The target was a lipocalin/cytosolic fatty-acid binding domain-containing protein from Agarivorans.

Target sequence: MGVASSSATQLQCLGTEPFWGLDVEGGVIQYSDIDDNITMFELKEKLASINHTNRWIIQGADSKEGKITISLSKTEQCSDDMSDFAYEYDVTFAMGENAYSGCCNRIKN

Starting antibody Fv, numbered sequentially along each chain: VH: QVQLVQSGAEVKKPGASVKVSCKAFGYNFNLNLIHWVRQAPGQGLEWVGWIMPRFGVTNYAQKFQGRVTMTRDTSISTAYMELSRLRSDDTAVYYCARLNFKYKEMKIWGQGTMVTVSS VL: DIQMTQSPSSVSASVGDRVTIACRASESIGNSLNWYQQRPGKAPQLLIYAADKLESGVPSRFSGSGSGTDFTLTINSLQPEDFATYYCQQWNKGRTTFGGGTKLEIK

Folding the sequences together gives this model.
Amino acid sequence: MGVASSSATQLQCLGTEPFWGLDVEGGVIQYSDIDDNITMFELKEKLASINHTNRWIIQGADSKEGKITISLSKTEQCSDDMSDFAYEYDVTFAMGENAYSGCCNRIKN
Amino acid sequence: QVQLVQSGAEVKKPGASVKVSCKAFGYNFNLNLIHWVRQAPGQGLEWVGWIMPRFGVTNYAQKFQGRVTMTRDTSISTAYMELSRLRSDDTAVYYCARLNFKYKEMKIWGQGTMVTVSS
Amino acid sequence: DIQMTQSPSSVSASVGDRVTIACRASESIGNSLNWYQQRPGKAPQLLIYAADKLESGVPSRFSGSGSGTDFTLTINSLQPEDFATYYCQQWNKGRTTFGGGTKLEIK
């Protein structure tokens, strides 16, 4: 079962040092920080790995040619390094001059 | 204005449970941890645990494992701490406090909720 | 969990004195240590974060130092309003611990 590259479900992600949120839903990618600063991207591509069924690249762009590139892997064992909870996905993404890593879960209707 | 507002004082008998609420104002409730910290009369601060509102993920101090449950309702920006099987030594002021992830400090504290457990 | 040993447990001092309070962690915590002041009947208030950074609005007579396992809060030129209890707090990998506290009594 893929990460909604062909179905509309919400993917919610977090990182913890520093803390951030990333939400992917309905063609929109939203990054948020602890100070409520929001950065929005239009989803441009969802690419499944040719080699594996549990890895994807998601790409987005904003109106000012800003880009976000998200690498997502379904591992069922992502740790937030603060709890015993096991998240479904590991995520790494690049935005601006920074790279971010953390965990995600799918939120279904 | 960033603040945390807690529910009122409670008086309980041993063996009962208590549920304290902490309502958040003025910031993104879903992106910030809420700590619970207690202080028995004349004693020091004792960490009870935290909840991460986005996913409801919790981490409890070992002393409270099995007796504490932390929950939240994101639609009303409110966190809850429930402590069961109360004993007289659970008598304390219970604070909620928001973690600032940048330096892991607790800058914003609720006013405290006195819980008294007596026969 | 990391244990925080705070000393002394109480201290009496006069206005104008220099007071030093120590915290020691049972293992290295880098600079993940914060200091709080608590007045009777009030919630704790942040004084120092990241071992040595002064919170906004806190008088410059307060300072913090240390890293790793040994940390110090210093109050230079003690004022009457500094009568309170002081706590250190560490954070490590999702878990936190407070020191036992230091009650500062003004003579």

All structures and outcomes described here were predicted by a model, and none was measured in an experiment.

## Round 1: heavy-chain L31->M

The change L31->M, in heavy-chain CDR-H1, ranked better than the starting design and became the running best. The leucine had rested against target F19 and S32, whereas the methionine kept only F19. Elsewhere, heavy-chain K102 gained a contact with target I34, while heavy-chain N28, L33 and R54 lost theirs with target D36, M82 and L14, respectively. A flexible, unbranched hydrophobic side chain may have fitted more comfortably beside the ring of F19, although the contacts alone did not explain the gain.

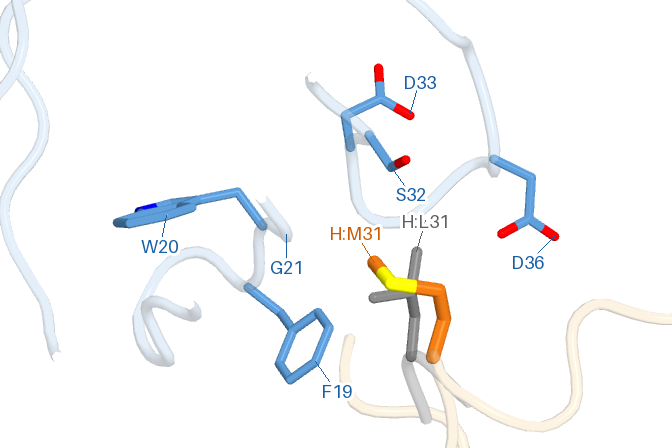
Heavy-chain L31->M, with the old side chain in gray, the new one in orange and target residues, including F19, W20 and S32, in blue. Only one of the repeated predictions is pictured each time, with dashes for its possible hydrogen bonds; some don't hold up in repeat predictions, and the text doesn't count them.

## Round 2: heavy-chain K102->V

With K102->V in heavy-chain CDR-H3, predicted binding was weaker, and the change was dropped. The lysine had lain against target I34, but the valine found no stable partner. New contacts from heavy-chain N28 to target D36 and from heavy-chain M31 to target W20 did not compensate. Valine was probably too short to reach I34, and it also removed a positive charge near an acidic stretch of the target.

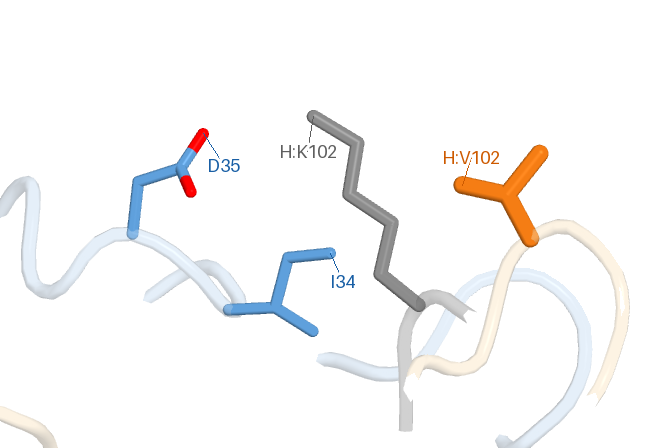
Heavy-chain K102->V, shown with target I34 and D35.

## Round 3: heavy-chain R54->L

The design carrying R54->L in heavy-chain CDR-H2 ranked far worse than the running best, so arginine stayed. It had formed a salt bridge with target D23 and a hydrogen bond to the backbone of target C13, both in strands. Leucine, whose side chain can form neither, offered only nonpolar contact with target L14. This suggested that the site depended on the arginine's charged, hydrogen-bonding tip.

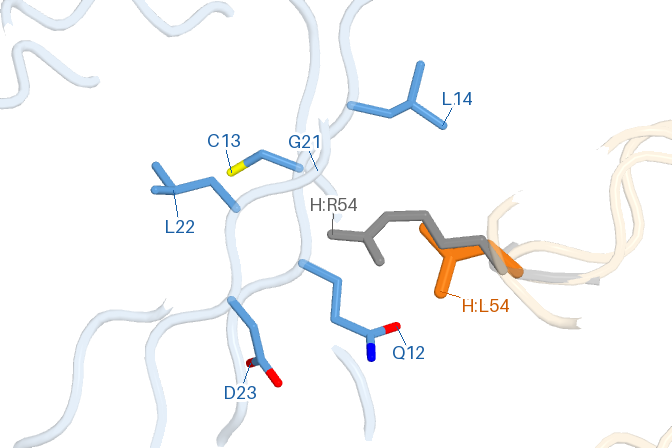
Heavy-chain R54->L, with target C13, L14 and D23 among the residues drawn.

## Round 4: light-chain G94->I

In light-chain CDR-L3, G94->I was predicted to weaken binding greatly and was not kept. The glycine had only grazed target M82. With isoleucine, the model gave no reliable placement, so the new contacts could not be read. A branched side chain may have crowded the target loop, or the CDR may have needed a backbone conformation that glycine adopts more easily.

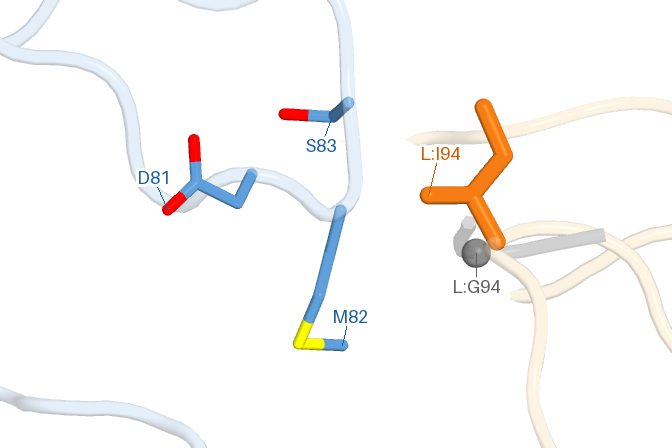
Light-chain G94->I beside target D81, M82 and S83.

## Round 5: heavy-chain M31->E

Heavy-chain M31->E, in CDR-H1, ranked far worse, and methionine was retained. The contact with target F19 disappeared, and the glutamate made no lasting interaction in its place. A carboxylate is a poor partner for the face of an aromatic ring and is costly to remove from water. Repulsion from nearby target D33 and D36 may have added to the penalty.

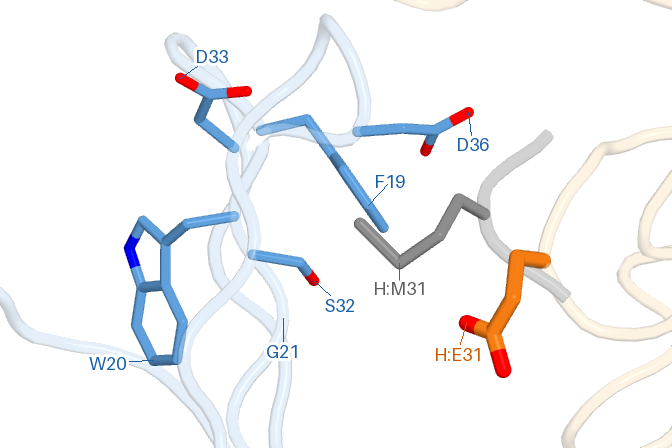
Heavy-chain M31->E, with target residues including F19, D33 and D36.

## Round 6: light-chain K93->L

The K93->L variant, altered in light-chain CDR-L3, was predicted to bind more weakly and was set aside. Lysine and leucine both lay at the fringe of target D81 and M82, so the contacts did not account for the difference. One possibility was a longer-range attraction between the lysine and this acidic loop, which a neutral side chain could not supply.

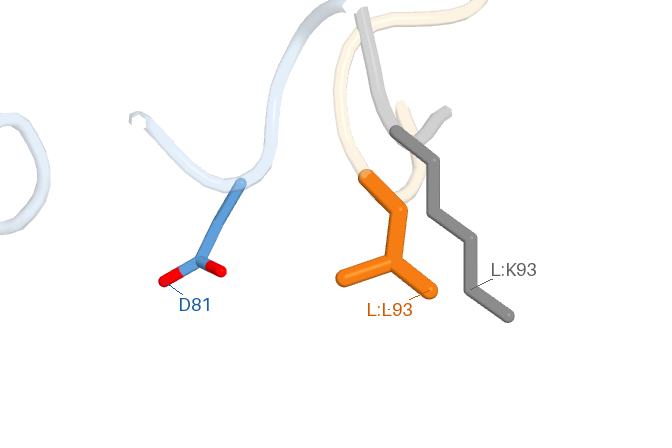
Light-chain K93->L, shown with target D81.

## Round 7: light-chain W91->Y

After W91->Y in light-chain CDR-L3, predicted binding was much weaker, leaving the running best unchanged. The tryptophan had pressed against target M82, which the smaller tyrosine scarcely reached. Heavy-chain F55 and K102 also lost their contacts with target N105 and I34, respectively, although heavy-chain N28 engaged target D36. The broad indole ring probably covered the target methionine in a way that a single ring could not.

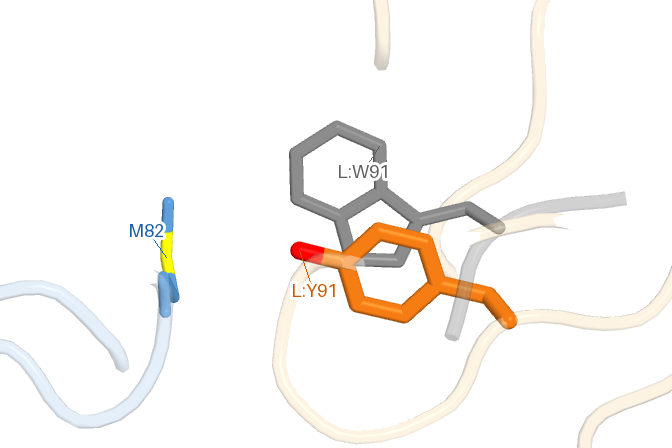
Light-chain W91->Y next to target M82.

## Round 8: heavy-chain F55->M

The change F55->M, in heavy-chain CDR-H2, was predicted to strengthen binding and joined L31->M in the running best. The phenylalanine had contacted target Q12, L14, Y87 and N105; the methionine exchanged N105 for C13 and kept the rest. Heavy-chain R54 also settled against target G21, and heavy-chain N28 gained packing and a hydrogen bond with target D36, while heavy-chain K102 lost target I34. A pliable hydrophobic chain may have followed the strand surface more closely than a rigid ring.

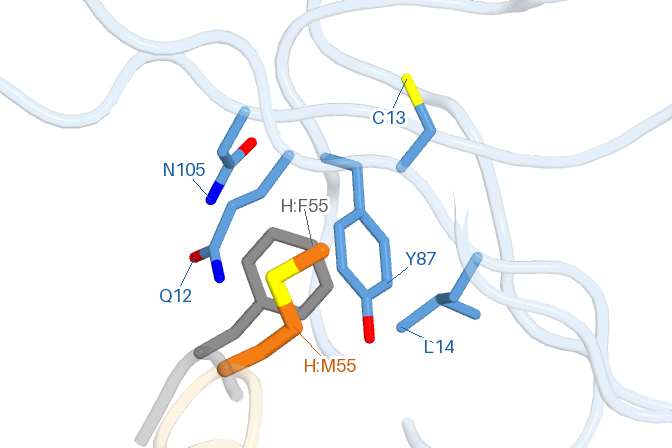
Heavy-chain F55->M among target Q12, C13, L14, Y87 and N105.

## Round 9: heavy-chain R54->Y

Heavy-chain R54->Y, in CDR-H2, ranked far worse than the new running best and was discarded. The arginine had touched target G21, hydrogen-bonded to the backbone of target C13 and L22, and formed a salt bridge with target D23. Tyrosine preserved the G21 and C13 interactions and added packing against target Q12 and L14, but it lost L22 and met D23 with only a hydrogen bond. Taken with the leucine result, this implied that extra packing could not replace the positive charge.

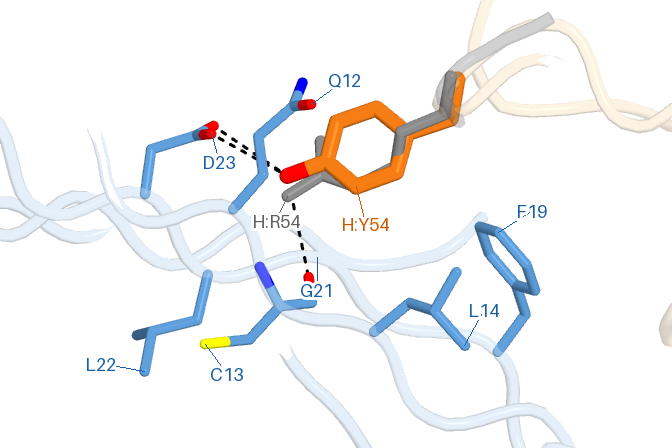
Heavy-chain R54->Y, with target residues including C13, G21, L22 and D23.

## Round 10: heavy-chain L33->I

With L33->I in heavy-chain CDR-H1, the design was predicted to bind far more weakly, and leucine remained. Isoleucine packed against target M82, which leucine had only brushed. However, heavy-chain M31, W50 and F101 lost their contacts with target S32, S83 and M82, respectively. Moving the side-chain branch closer to the backbone may have displaced these neighbours, so that a local gain cost more in the surrounding interface.

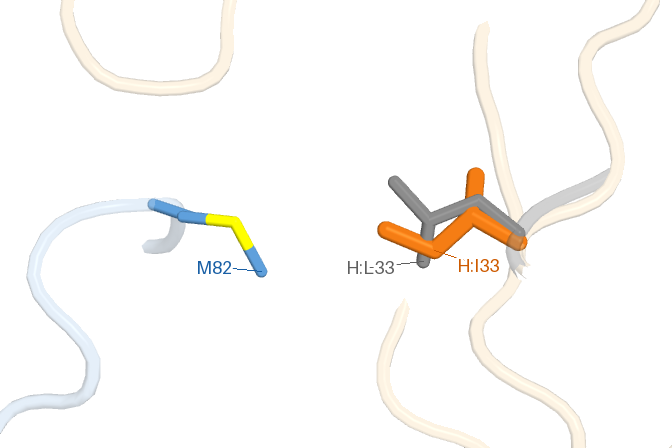
Heavy-chain L33->I beside target M82.

## Round 11: heavy-chain V57->W

In heavy-chain CDR-H2, V57->W ranked far worse and was not carried forward. The valine had sat against the aromatic loop residues F85 and Y87 of the target. The tryptophan variant could not be positioned with confidence, which left the cause uncertain. The simplest reading was that a space suited to valine could not hold so large a ring system.

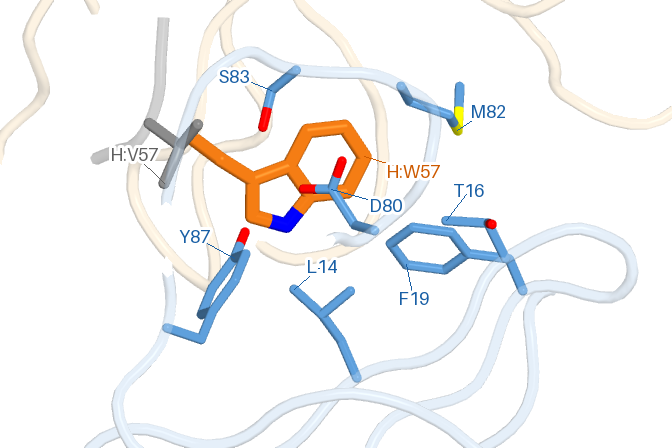
Heavy-chain V57->W, with target residues including L14, M82, S83 and Y87.

## Round 12: heavy-chain M31->H

The change M31->H in heavy-chain CDR-H1 weakened predicted binding, so methionine again stayed. In the running best it contacted target F19 and S32. Histidine kept F19, lay against target D36 and hydrogen-bonded to S32 and D36. Meanwhile, heavy-chain N28 lost its hold on D36, and heavy-chain K102 regained target I34. The new polar bonds may therefore have partly just replaced an existing one. Of the residues tried here, the flexible, nonpolar methionine appeared to fit best.

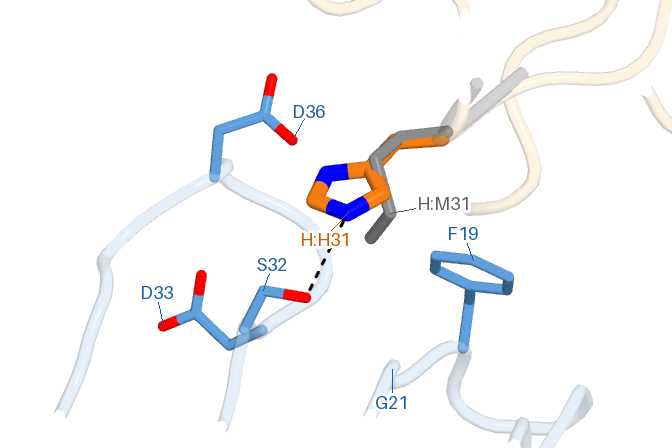
Heavy-chain M31->H, with target F19, S32 and D36 among the residues drawn.

## Round 13: heavy-chain K104->Y

Heavy-chain K104->Y, in CDR-H3, ranked about the same as the running best and did not replace it. The lysine's salt bridge with target E17 gave way to a marginal contact, and target I34 was met by heavy-chain K102 instead of heavy-chain F101. Unlike the salt bridge to target D23, this one seemed dispensable, perhaps because water competed for it or because the shift at I34 offset its loss.

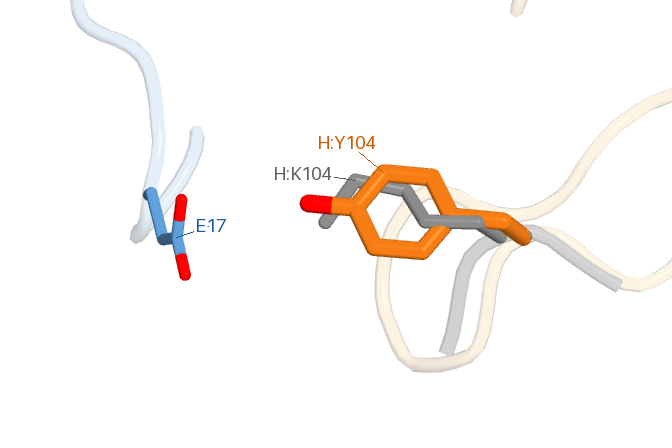
Heavy-chain K104->Y, shown with target E17.

## Round 14: heavy-chain N28->D

Introducing N28->D into heavy-chain CDR-H1 was predicted to weaken binding, and asparagine was kept. Its side chain had packed against and hydrogen-bonded to target D36, whereas aspartate made only glancing contact. Target I34 again passed from heavy-chain F101 to K102. Since asparagine and aspartate are nearly the same size, the likely cause was the exchange of a hydrogen-bond donor for a negative charge facing another carboxylate.

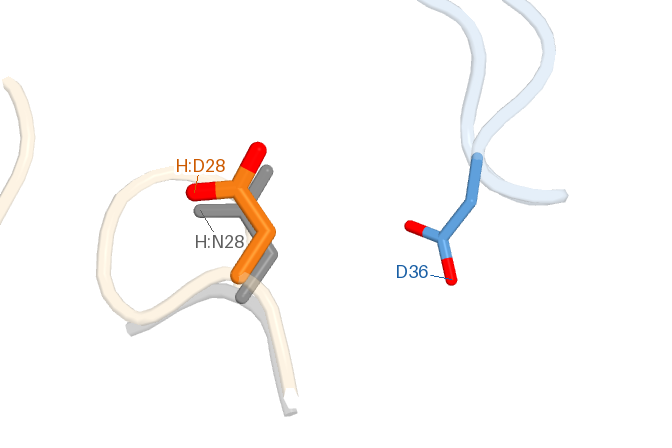
Heavy-chain N28->D next to target D36.

## Round 15: heavy-chain M55->S

With M55->S in heavy-chain CDR-H2, predicted binding was far weaker, and the running best stood. Methionine had spanned target Q12, C13, L14 and Y87. Serine lost C13 and hardly reached the others. Because phenylalanine had also covered much of this patch, the position seemed to need a sizeable hydrophobic side chain, which short, polar serine could not provide.

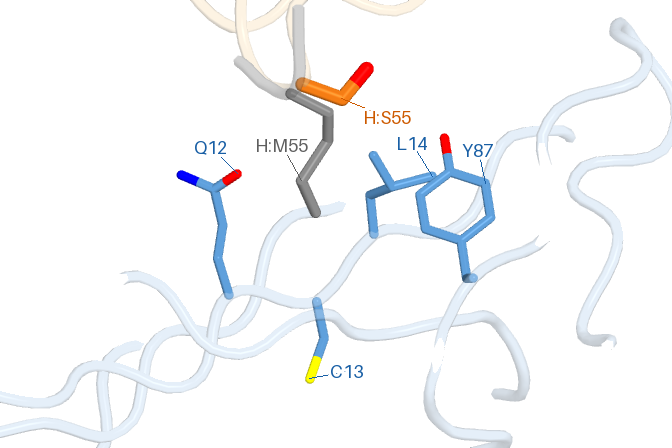
Heavy-chain M55->S among target Q12, C13, L14 and Y87.

## Round 16: heavy-chain L99->F

The change L99->F, in heavy-chain CDR-H3, ranked better and was adopted into the running best. Neither leucine nor phenylalanine made a persistent contact with the target. Further along the loop, however, heavy-chain K102 gained packing against target I34 and a salt bridge with target D35. The benefit was thus probably indirect, with the larger ring supporting a loop conformation that presented the lysine to the target.

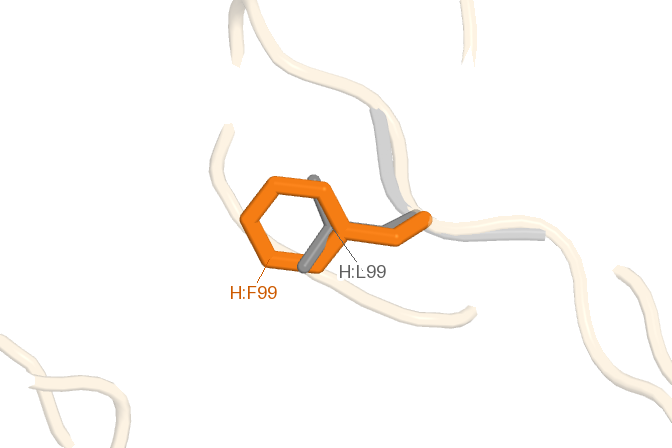
Heavy-chain L99->F, with no target residue near enough to be drawn.

## The resulting design and what the predictions favored

The overall best design combined heavy-chain L31->M, F55->M and L99->F with an unchanged light chain. It ranked far better than the starting design, and its interface was predicted with confidence.

Final sequence: VH: QVQLVQSGAEVKKPGASVKVSCKAFGYNFNMNLIHWVRQAPGQGLEWVGWIMPRMGVTNYAQKFQGRVTMTRDTSISTAYMELSRLRSDDTAVYYCARFNFKYKEMKIWGQGTMVTVSS VL: DIQMTQSPSSVSASVGDRVTIACRASESIGNSLNWYQQRPGKAPQLLIYAADKLESGVPSRFSGSGSGTDFTLTINSLQPEDFATYYCQQWNKGRTTFGGGTKLEIK

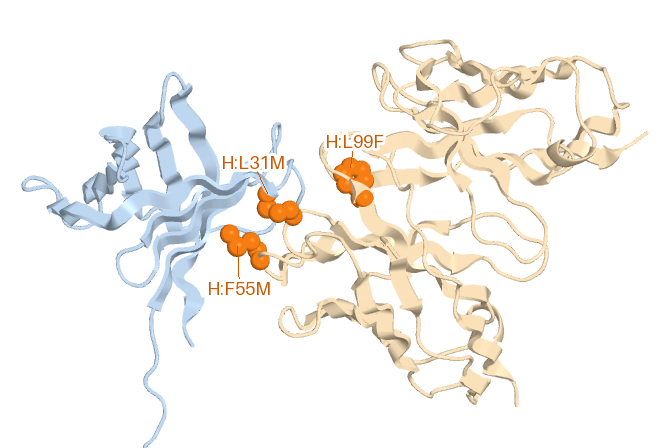
The whole final complex, with the target in pale blue, the binder in pale orange and the side chains that differ from the start as orange spheres.

The predictions favored a binder that met this target's hydrophobic patches with closely fitted side chains. Methionine was preferred at heavy-chain 31, against target F19, W20 and S32, and at heavy-chain 55, against target Q12, C13, L14 and Y87. Compact heavy-chain V57 suited target F85 and Y87. Target M82 was surrounded by the aromatic rings of heavy-chain W50 and F101 and light-chain W91, while heavy-chain N59 hydrogen-bonded to its backbone.

Opposite the target's acidic residues, the predictions favored positive charges and hydrogen-bond donors: above all heavy-chain R54 at target D23, then heavy-chain K102 at target I34 and D35, and heavy-chain N28 at target D36. Phenylalanine at heavy-chain 99 appeared to help from behind the interface, lysine was preferred to leucine at light-chain 93, and heavy-chain 104 tolerated tyrosine. The changes they disfavored most clearly were acidic residues at heavy-chain 28 and 31, neutral replacements for heavy-chain R54, much smaller side chains at heavy-chain 55 or 102, a smaller ring at light-chain 91, branching near the backbone at heavy-chain 33, and added bulk at heavy-chain 57 or light-chain 94.